Designing a minibinder for a RelE/ParE family toxin

The surface this binder covers centres on a largely hydrophobic loop with exposed backbone, bordered by strands and helices that mix nonpolar and charged side chains. It belongs to the target, a bacterial RelE/ParE family toxin from a type II toxin-antitoxin system.

Target sequence: MKVKFSKNSVKFLNSLSDKEREKIRQKLKELVSAIEVSGLIPFRELDIKNLKGDWKGFLRFRIGKIRLIFKINIEDDELMIYEIDYRGGVYK

Starting binder, 68 residues: MTPNERRIARRVLRMIELFKRVTASLSEEQKRTQANLSTAVIRRILRRNRVRPSIAAALLRKMAEAAQ

This is the structural model for those sequences.
Amino acid sequence: MKVKFSKNSVKFLNSLSDKEREKIRQKLKELVSAIEVSGLIPFRELDIKNLKGDWKGFLRFRIGKIRLIFKINIEDDELMIYEIDYRGGVYK
Amino acid sequence: MTPNERRIARRVLRMIELFKRVTASLSEEQKRTQANLSTAVIRRILRRNRVRPSIAAALLRKMAEAAQ
Repeated sequence: MKVKFSKNSVKFLNSLSDKEREKIRQKLKELVSAIEVSGLIPFRELDIKNLKGDWKGFLRFRIGKIRLIFKINIEDDELMIYEIDYRGGVYK
Repeated sequence: MTPNERRIARRVLRMIELFKRVTASLSEEQKRTQANLSTAVIRRILRRNRVRPSIAAALLRKMAEAAQ
């Protein structure tokens, strides 16, 4: 399963420390591995939830103070990251 | 059924059982998300391993029943 990032997500990633980027990378590997091995999203274990409203159909992945918004494109075997930001909209 | 098909069928059946166990405590929306994903992953495993269409159809029916 291939992980792809939106232009906005890449820009946010480039603003992070190496330590923060490595944490995100490792958590995404955990998610992809779970899907490939079991066909399951570990909602509780990885703090993943369905989004509502304008993001209906998307999933939210919390990693420390960072929030990722993603969707799985099953036809293309692809996990697409649409947004990465700090939880609660704090400055960083 | 070939030894390869038997091995893949056993793997898929274990995935279906895990799906049922994991989703028993999930919200309806999360269960629906899991069902769509598990079905897609199982379908790819069956295709990639060239499991006979009749066997693949039977396994996908079991997945659909588990997802109800």

At the start, Leu18, Phe19 and Val22 on the binder's first helix gather around target Leu40. Binder Leu26, in the connecting loop, rests on target Phe43. The second helix runs from target Asn50 and Lys52, across Gly39 to Phe43, and on to Ile74 and Asp77.

All structures and effects here come from comparing computed predictions, and none is measured. Each trial makes one or more substitutions in the running best, which is initially the starting binder.

1. Does changing binder Gln34 to Met do anything to binding at all? Result: Yes, it is predicted to weaken it. On the second helix, Gln34 lies against target Leu40, Ile41 and Phe43 and hydrogen bonds to the backbone of Ile41. Met touches the same residues but loses that bond, and binder Thr33 comes away from target Phe43. This suggests that the position needs a polar group to pair with the exposed backbone. Gln34 stays.

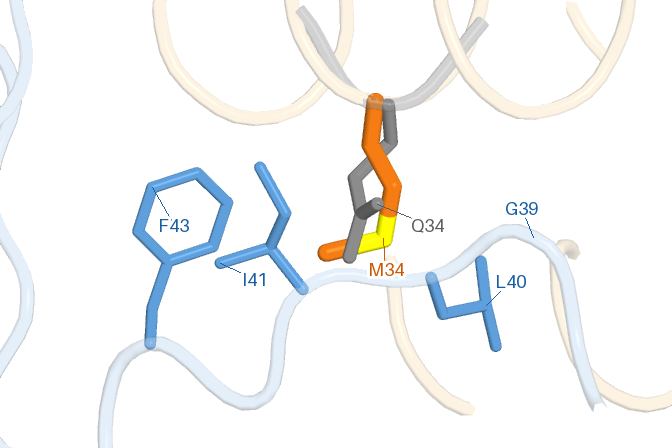
Binder Gln34 to Met, with the old side chain in gray, the new one in orange, and target Gly39, Leu40, Ile41 and Phe43 in blue. Throughout, dashed lines are the polar contacts of just the one model drawn; a bond that most other predictions lack is treated as absent in the text.

2. Does a binder with Glu29 to Gly, Thr33 to Ser and Ala40 to Arg retain, exceed or fall short of the binding of the running best? Result: It is predicted to fall far short. Arg40 adds a salt bridge to target Glu75. However, Gly29 gives up contact with target Asn50 and a salt bridge to Lys52, while Ser33 holds neither Phe43 nor Asn50. Binder Leu26 and Gln30 also leave target Phe43. Loosening this end of the second helix probably outweighs the new charge pair, though no single substitution can be blamed. None is kept.

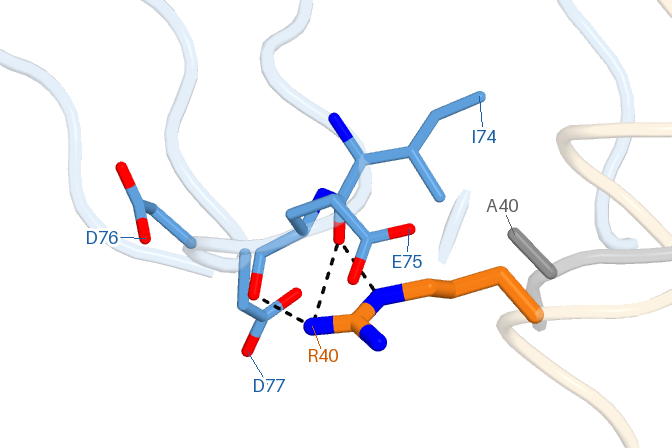
Binder Ala40 to Arg beside target Ile74, Glu75, Asp76 and Asp77.

3. Is binding to the target worse or better with binder Val41 to Ile? Result: Better, as modelled. Val on the second helix touches target Gly39, and Ile, larger by one carbon, also reaches target Ile74. Binder Gln34 gains a hydrogen bond to the backbone of target Gly39, although some packing on target Ile35, Leu40 and Ile41 is lost. The longer reach or the new bond may account for the gain in this setting. Ile41 enters the running best.

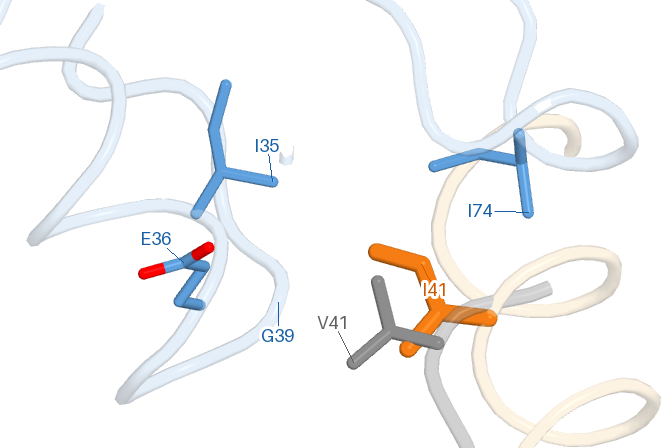
Binder Val41 to Ile beside target Ile35, Glu36, Gly39 and Ile74.

4. Is the combined effect of binder Phe19 to Trp, Gln30 to Glu and Arg48 to Lys on affinity positive, negative or null? Result: Negative, by prediction. Trp19 leans on target Leu40, which Phe only grazes in the running best. Glu30 stays on target Phe43, and neither residue at binder position 48 has a lasting contact. Binder Gln34 and Ser38 adjust their contacts with the target loop, and Thr33 leaves target Leu59. These mixed changes point to no clear cause, and all three substitutions are dropped.

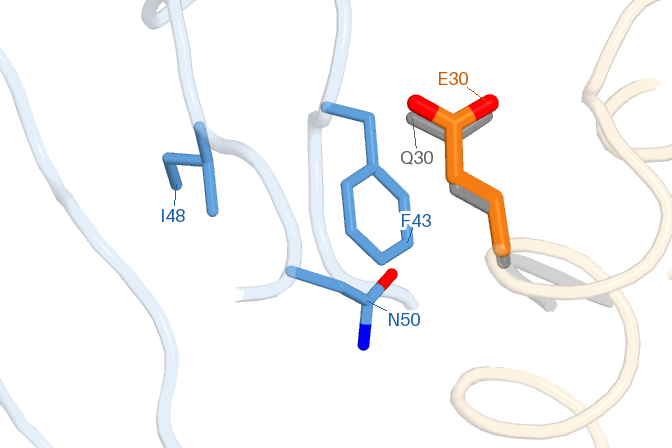
Binder Gln30 to Glu beside target Phe43, Ile48 and Asn50.

5. Does changing binder Gln34 to Asn affect binding at all? Result: Yes, it is predicted to strengthen it. The shorter amide keeps the hydrogen bond to the backbone of target Ile41, gives up the one to Gly39, and settles against Ile41 and Phe43 as well as Leu40. Binder Phe19, Leu26 and Leu37 gain contacts with target Leu40, Arg44 and Ile35 respectively, while binder Thr33 and Ile41 lose target Leu59 and Ile74. A shorter side chain that still bonds to the backbone plausibly seats the helix more snugly on the loop. Asn34 is carried forward.

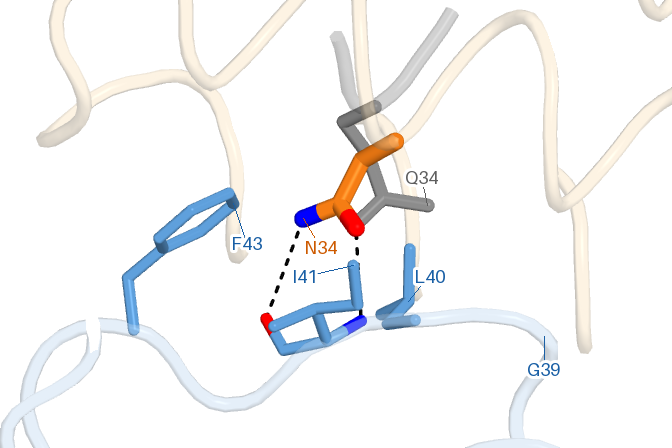
Binder Gln34 to Asn beside target Gly39, Leu40, Ile41 and Phe43.

6. With Gln30 to Glu, Asn36 to Ile and Arg48 to Val, does the binder match, exceed or fall short of the running best? Result: Its predicted binding roughly matches it. Glu30 adds a salt bridge to target Arg44, while binder positions 36 and 48 lose faint contacts with target Ile74 and Asp77. Binder Asn34 slips off target Phe43, and the binder's own Arg44 loses its hydrogen bond to target Ile74. The gains and losses may cancel, or may all be minor. The running best is unchanged.

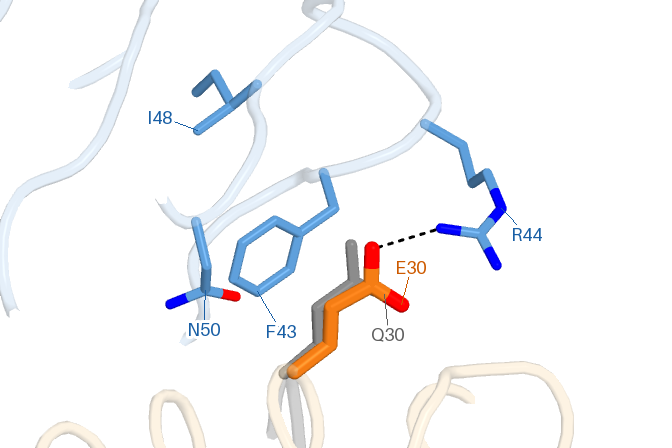
Binder Gln30 to Glu beside target Phe43, Arg44, Ile48 and Asn50.

7. Is binding worse or better with binder Leu26 to Gln? Result: Neither; computed binding is about the same. From the connecting loop, Leu26 rests on target Phe43 and Arg44. The more polar Gln only brushes target Ile41 and Phe43, and binder Asn34 also loses its contact with Phe43. The packing at position 26 therefore seems to contribute little. Leu26 stays.

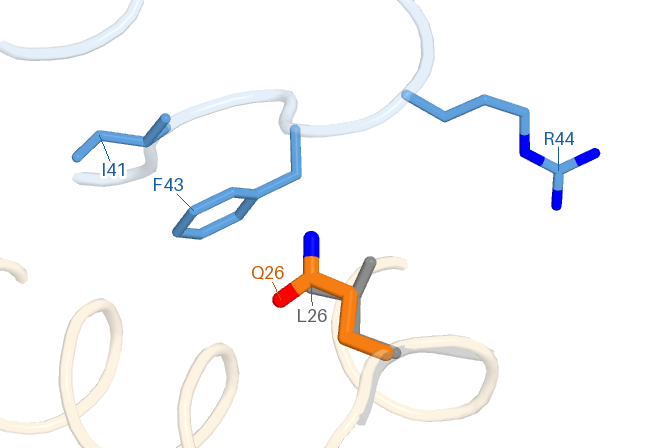
Binder Leu26 to Gln beside target Ile41, Phe43 and Arg44.

8. Is the effect of binder Gln30 to Glu alone positive, negative or null? Result: Essentially null for predicted affinity. Glu lies on target Phe43 as Gln does, this time without a salt bridge, and the backbone of binder Ser25 gains a hydrogen bond to target Arg44. Gln and Glu are nearly the same shape, so they probably cover the aromatic ring equally well. The substitution is not kept here.

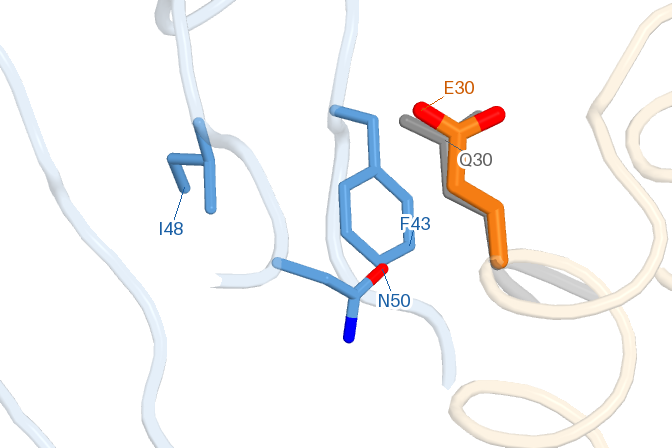
Binder Gln30 to Glu with target Phe43, Ile48 and Asn50.

9. Do binder Met15 to Ile, Asn34 to Ile and Ser38 to Tyr together do anything to binding? Result: Yes, they are predicted to weaken it greatly. In the running best, Met15 barely reaches the target, while binder Asn34 and Ser38 hydrogen bond to the backbone of target Ile41 and Gly39 respectively. The variant cannot be placed reliably, so its contacts are unknown. Ile lacks the amide of Asn, and a bulky Tyr may crowd the loop, but their effects cannot be separated. All three are discarded.

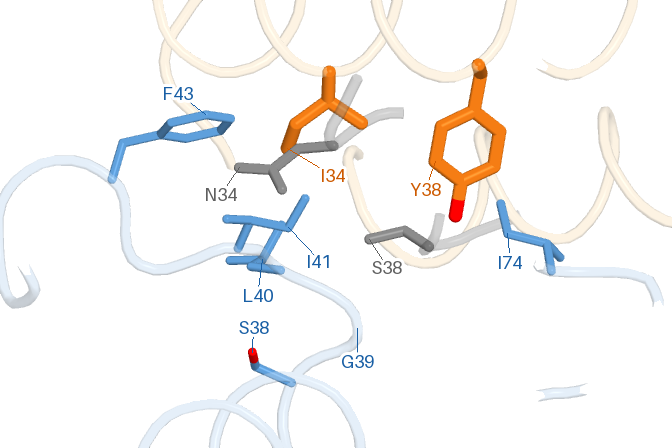
Binder Asn34 to Ile and Ser38 to Tyr beside target Ser38, Gly39, Leu40, Ile41, Phe43 and Ile74.

10. Does a binder with Arg11 to His, Val22 to Tyr and Asn34 to Phe retain, exceed or fall short of the binding of the running best? Result: It falls far short in the prediction. Before the change, Arg11 skims target Glu36, Val22 sits on target Leu40, and Asn34 bonds to the loop backbone. Afterwards no dependable arrangement of the complex emerges. Large rings on both helices may leave too little room for target Leu40, and Phe cannot supply the hydrogen bond. None is carried forward.

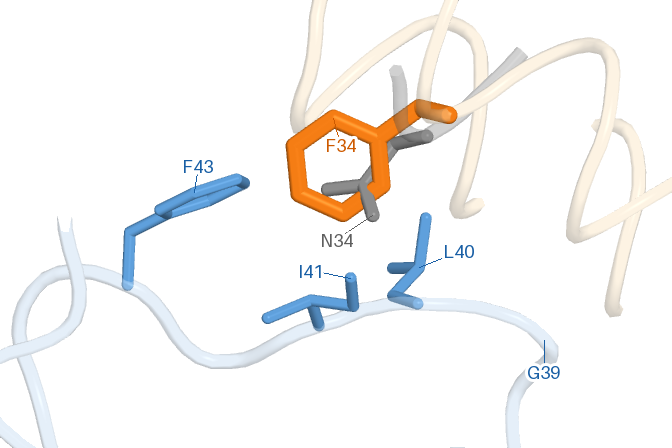
Binder Asn34 to Phe beside target Gly39, Leu40, Ile41 and Phe43.

11. Is binding worse or better with binder Met15 to Trp, Gln30 to Trp and Arg48 to Lys? Result: Far worse, as computed. Of the original residues, only Gln30 makes firm contact, with target Phe43, while Met15 and Arg48 sit at the fringes. The variant's position on the target is uncertain, so no new contacts can be read. Either Trp could be too bulky for its site, but this trial cannot say which substitution is responsible. The running best stands.

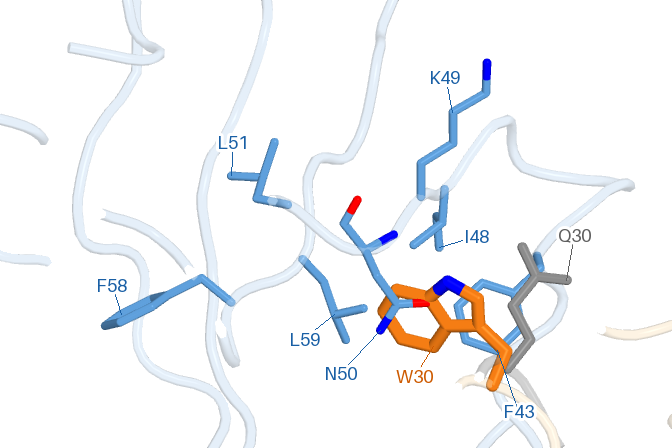
Binder Gln30 to Trp, with the variant laid onto the earlier design's pose, near target Phe43, Ile48, Asn50 and Leu59.

12. Is the effect of binder Phe19 to Trp on affinity positive, negative or null? Result: Strongly negative, by prediction. Both rings reach from the first helix to target Leu40. Elsewhere, binder Leu26 leaves target Arg44, and binder Glu29 loses its salt bridge to target Lys52. The larger ring may shift the binder's helices, although the contacts hardly explain so large a drop. Trp19 may also have contributed to the loss in trial 4. Phe19 stays.

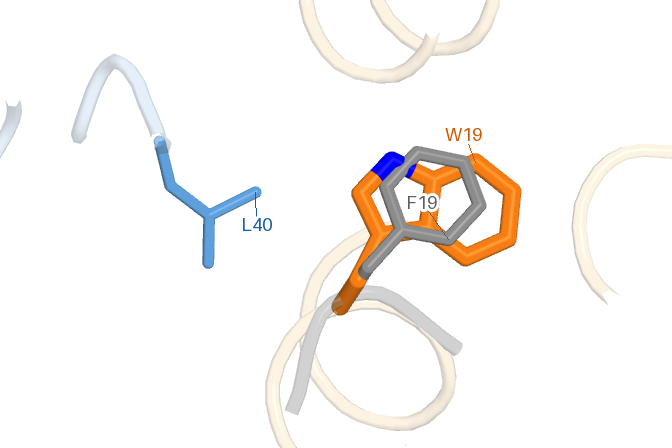
Binder Phe19 to Trp beside target Leu40.

13. Does changing binder Arg11 to Asp do anything to binding at all? Result: Not really, it is predicted to be neutral. On the first helix, Arg11 only grazes target Glu36, and Asp makes no lasting contact. A few contacts elsewhere come and go with little net effect. Tolerance of a reversed charge suggests that this position lies outside the working interface. Arg11 stays.

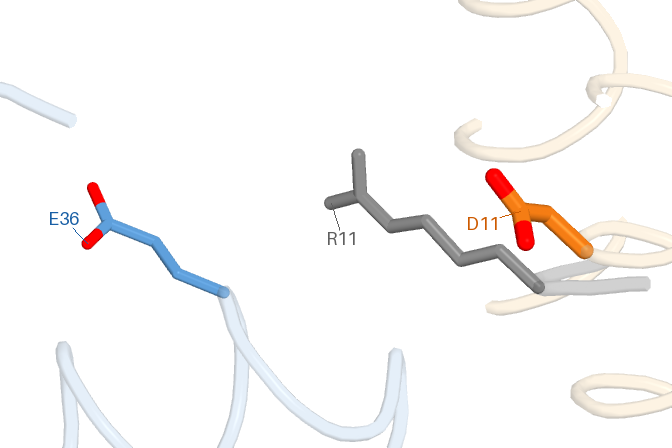
Binder Arg11 to Asp near target Glu36.

14. With Gln30 to Glu, Ser38 to Ala and Ile41 to Val, does the binder match, exceed or fall short of the running best? Result: Its predicted binding exceeds it. Glu30 stays on target Phe43 and forms a salt bridge with target Arg44. Ala38 loses the hydroxyl's bond to target Gly39 but keeps the bond between the two backbones. Val41, the starting residue, still touches target Gly39 but lets go of Ile35. Since Glu30 alone is neutral in trial 8, smaller side chains facing the loop may be what helps, but none can be credited individually. All three are carried forward.

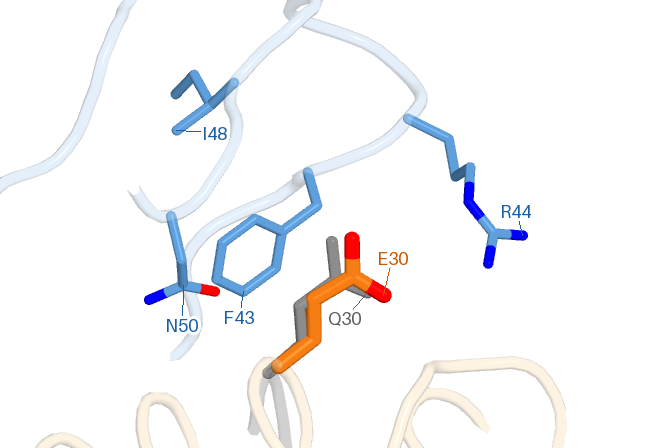
Binder Gln30 to Glu with target Phe43, Arg44, Ile48 and Asn50.

15. Is binding worse or better with binder Arg44 to Glu? Result: Neither; modelled binding barely moves. On the second helix, this Arg hydrogen bonds to the backbone of target Ile74 and Glu75 and lies against Asp77. Glu merely brushes target Ile74, which binder Val41 now contacts. An acid might be expected to fare badly by this acidic patch, so these polar contacts probably add little, perhaps because water competes for them. Binder Arg44 stays.

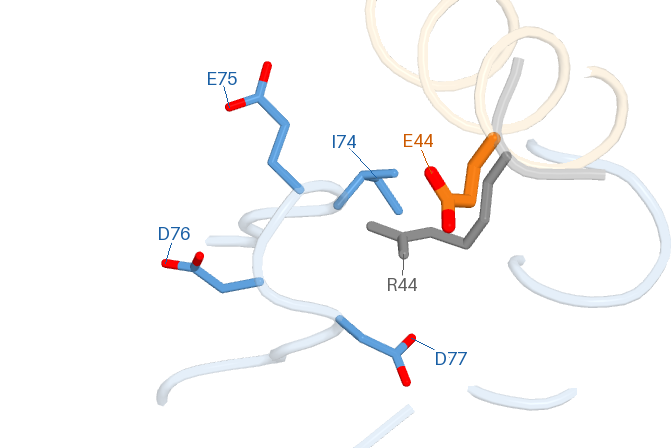
Binder Arg44 to Glu beside target Ile74, Glu75, Asp76 and Asp77.

16. Is the effect of binder Glu30 to Lys on affinity positive, negative or null? Result: About null, as computed. Lys loses the salt bridge to target Arg44 but still covers Phe43, and binder Val41 picks up target Ile74. With Gln, Glu and Lys all behaving alike, a flexible chain across the ring seems to matter more than its charge. Glu30 stays.

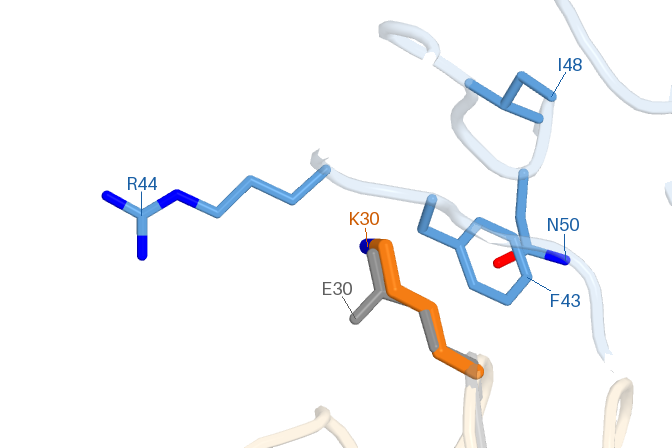
Binder Glu30 to Lys beside target Phe43, Arg44, Ile48 and Asn50.

17. Does binder Asn34 to Phe, on its own, change binding at all? Result: Yes, it is predicted to weaken it severely. Asn fits against target Leu40 and Phe43 and bonds to the backbone of Ile41. With Phe, the binder finds no convincing seat on the target. The ring is both larger and unable to form that bond, and either could be the cause. This substitution alone could account for the outcome of trial 10. Asn34 stays.

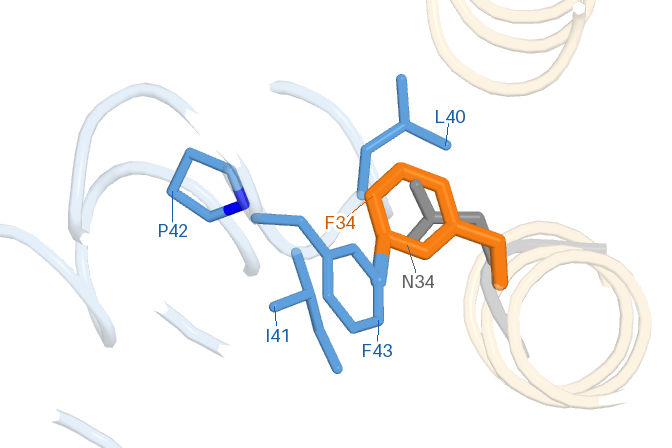
Binder Asn34 to Phe beside target Leu40, Ile41, Pro42 and Phe43.

18. Does a binder with Arg44 to Phe retain, exceed or fall short of the binding of the running best? Result: It is predicted to retain it. Phe gives up the hydrogen bonds to the backbone of target Ile74 and Glu75 and rests on Ile74 and Asp77. Binder Arg11 gains a bond to the backbone of target Glu36, and binder Val41 touches target Ile74. As in trial 15, the position appears tolerant of very different chemistry. The substitution is not kept.

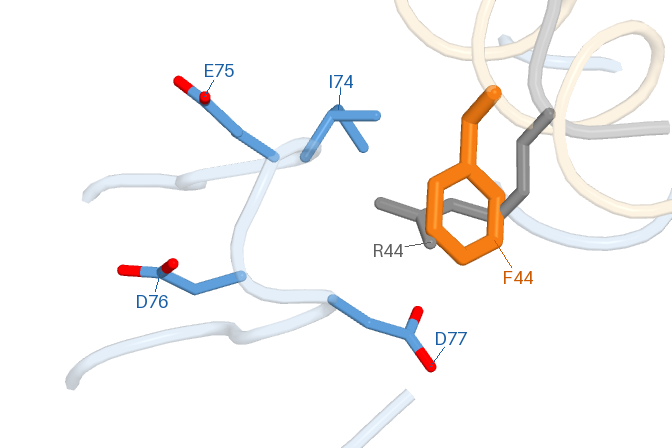
Binder Arg44 to Phe beside target Ile74, Glu75, Asp76 and Asp77.

The overall best is the design from trial 14: MTPNERRIARRVLRMIELFKRVTASLSEEEKRTNANLATAVIRRILRRNRVRPSIAAALLRKMAEAAQ

It differs from the start by Gln30 to Glu, Gln34 to Asn and Ser38 to Ala, with position 41 back at Val. Its predicted binding is far better than that of the starting binder, and its interface is modelled with confidence.

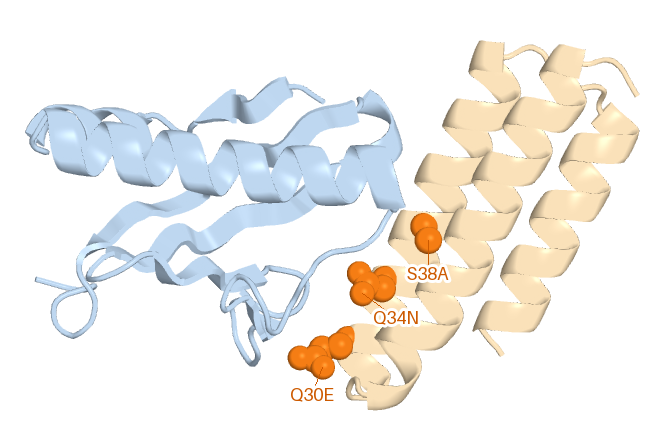
The whole final complex, with the target in pale blue, the binder in pale orange, and the side chains that differ from the start as orange spheres.

The predictions favor a binder that fits closely along the target loop from Gly39 to Phe43. The clearest preference is at binder position 34, for a small amide that hydrogen bonds to the backbone of target Ile41, with Asn ahead of Gln. Around it, the best design keeps nonpolar Leu18, Phe19 and Val22 on target Leu40 and spreads Leu37 across the loop and target Ile35, Ile72 and Ile74, though Leu18 and Leu37 are never varied. Compact residues at binder positions 38 and 41 suit the approach to target Gly39. Binder position 30 accepts a flexible chain of either charge or none over target Phe43, and binder Glu29 and Thr33 seem worth keeping beside target Asn50.

The predictions disfavor nonpolar replacements at binder position 34 and Trp at 19. Large aromatics at 15, 22, 30 and 38, and trimming at 29 and 33, are also suspect, though seen only in combinations. Binder positions 11, 26 and 44 tolerate the substitutions tried singly, and extra salt bridges at the rim bring no dependable gain in predicted affinity.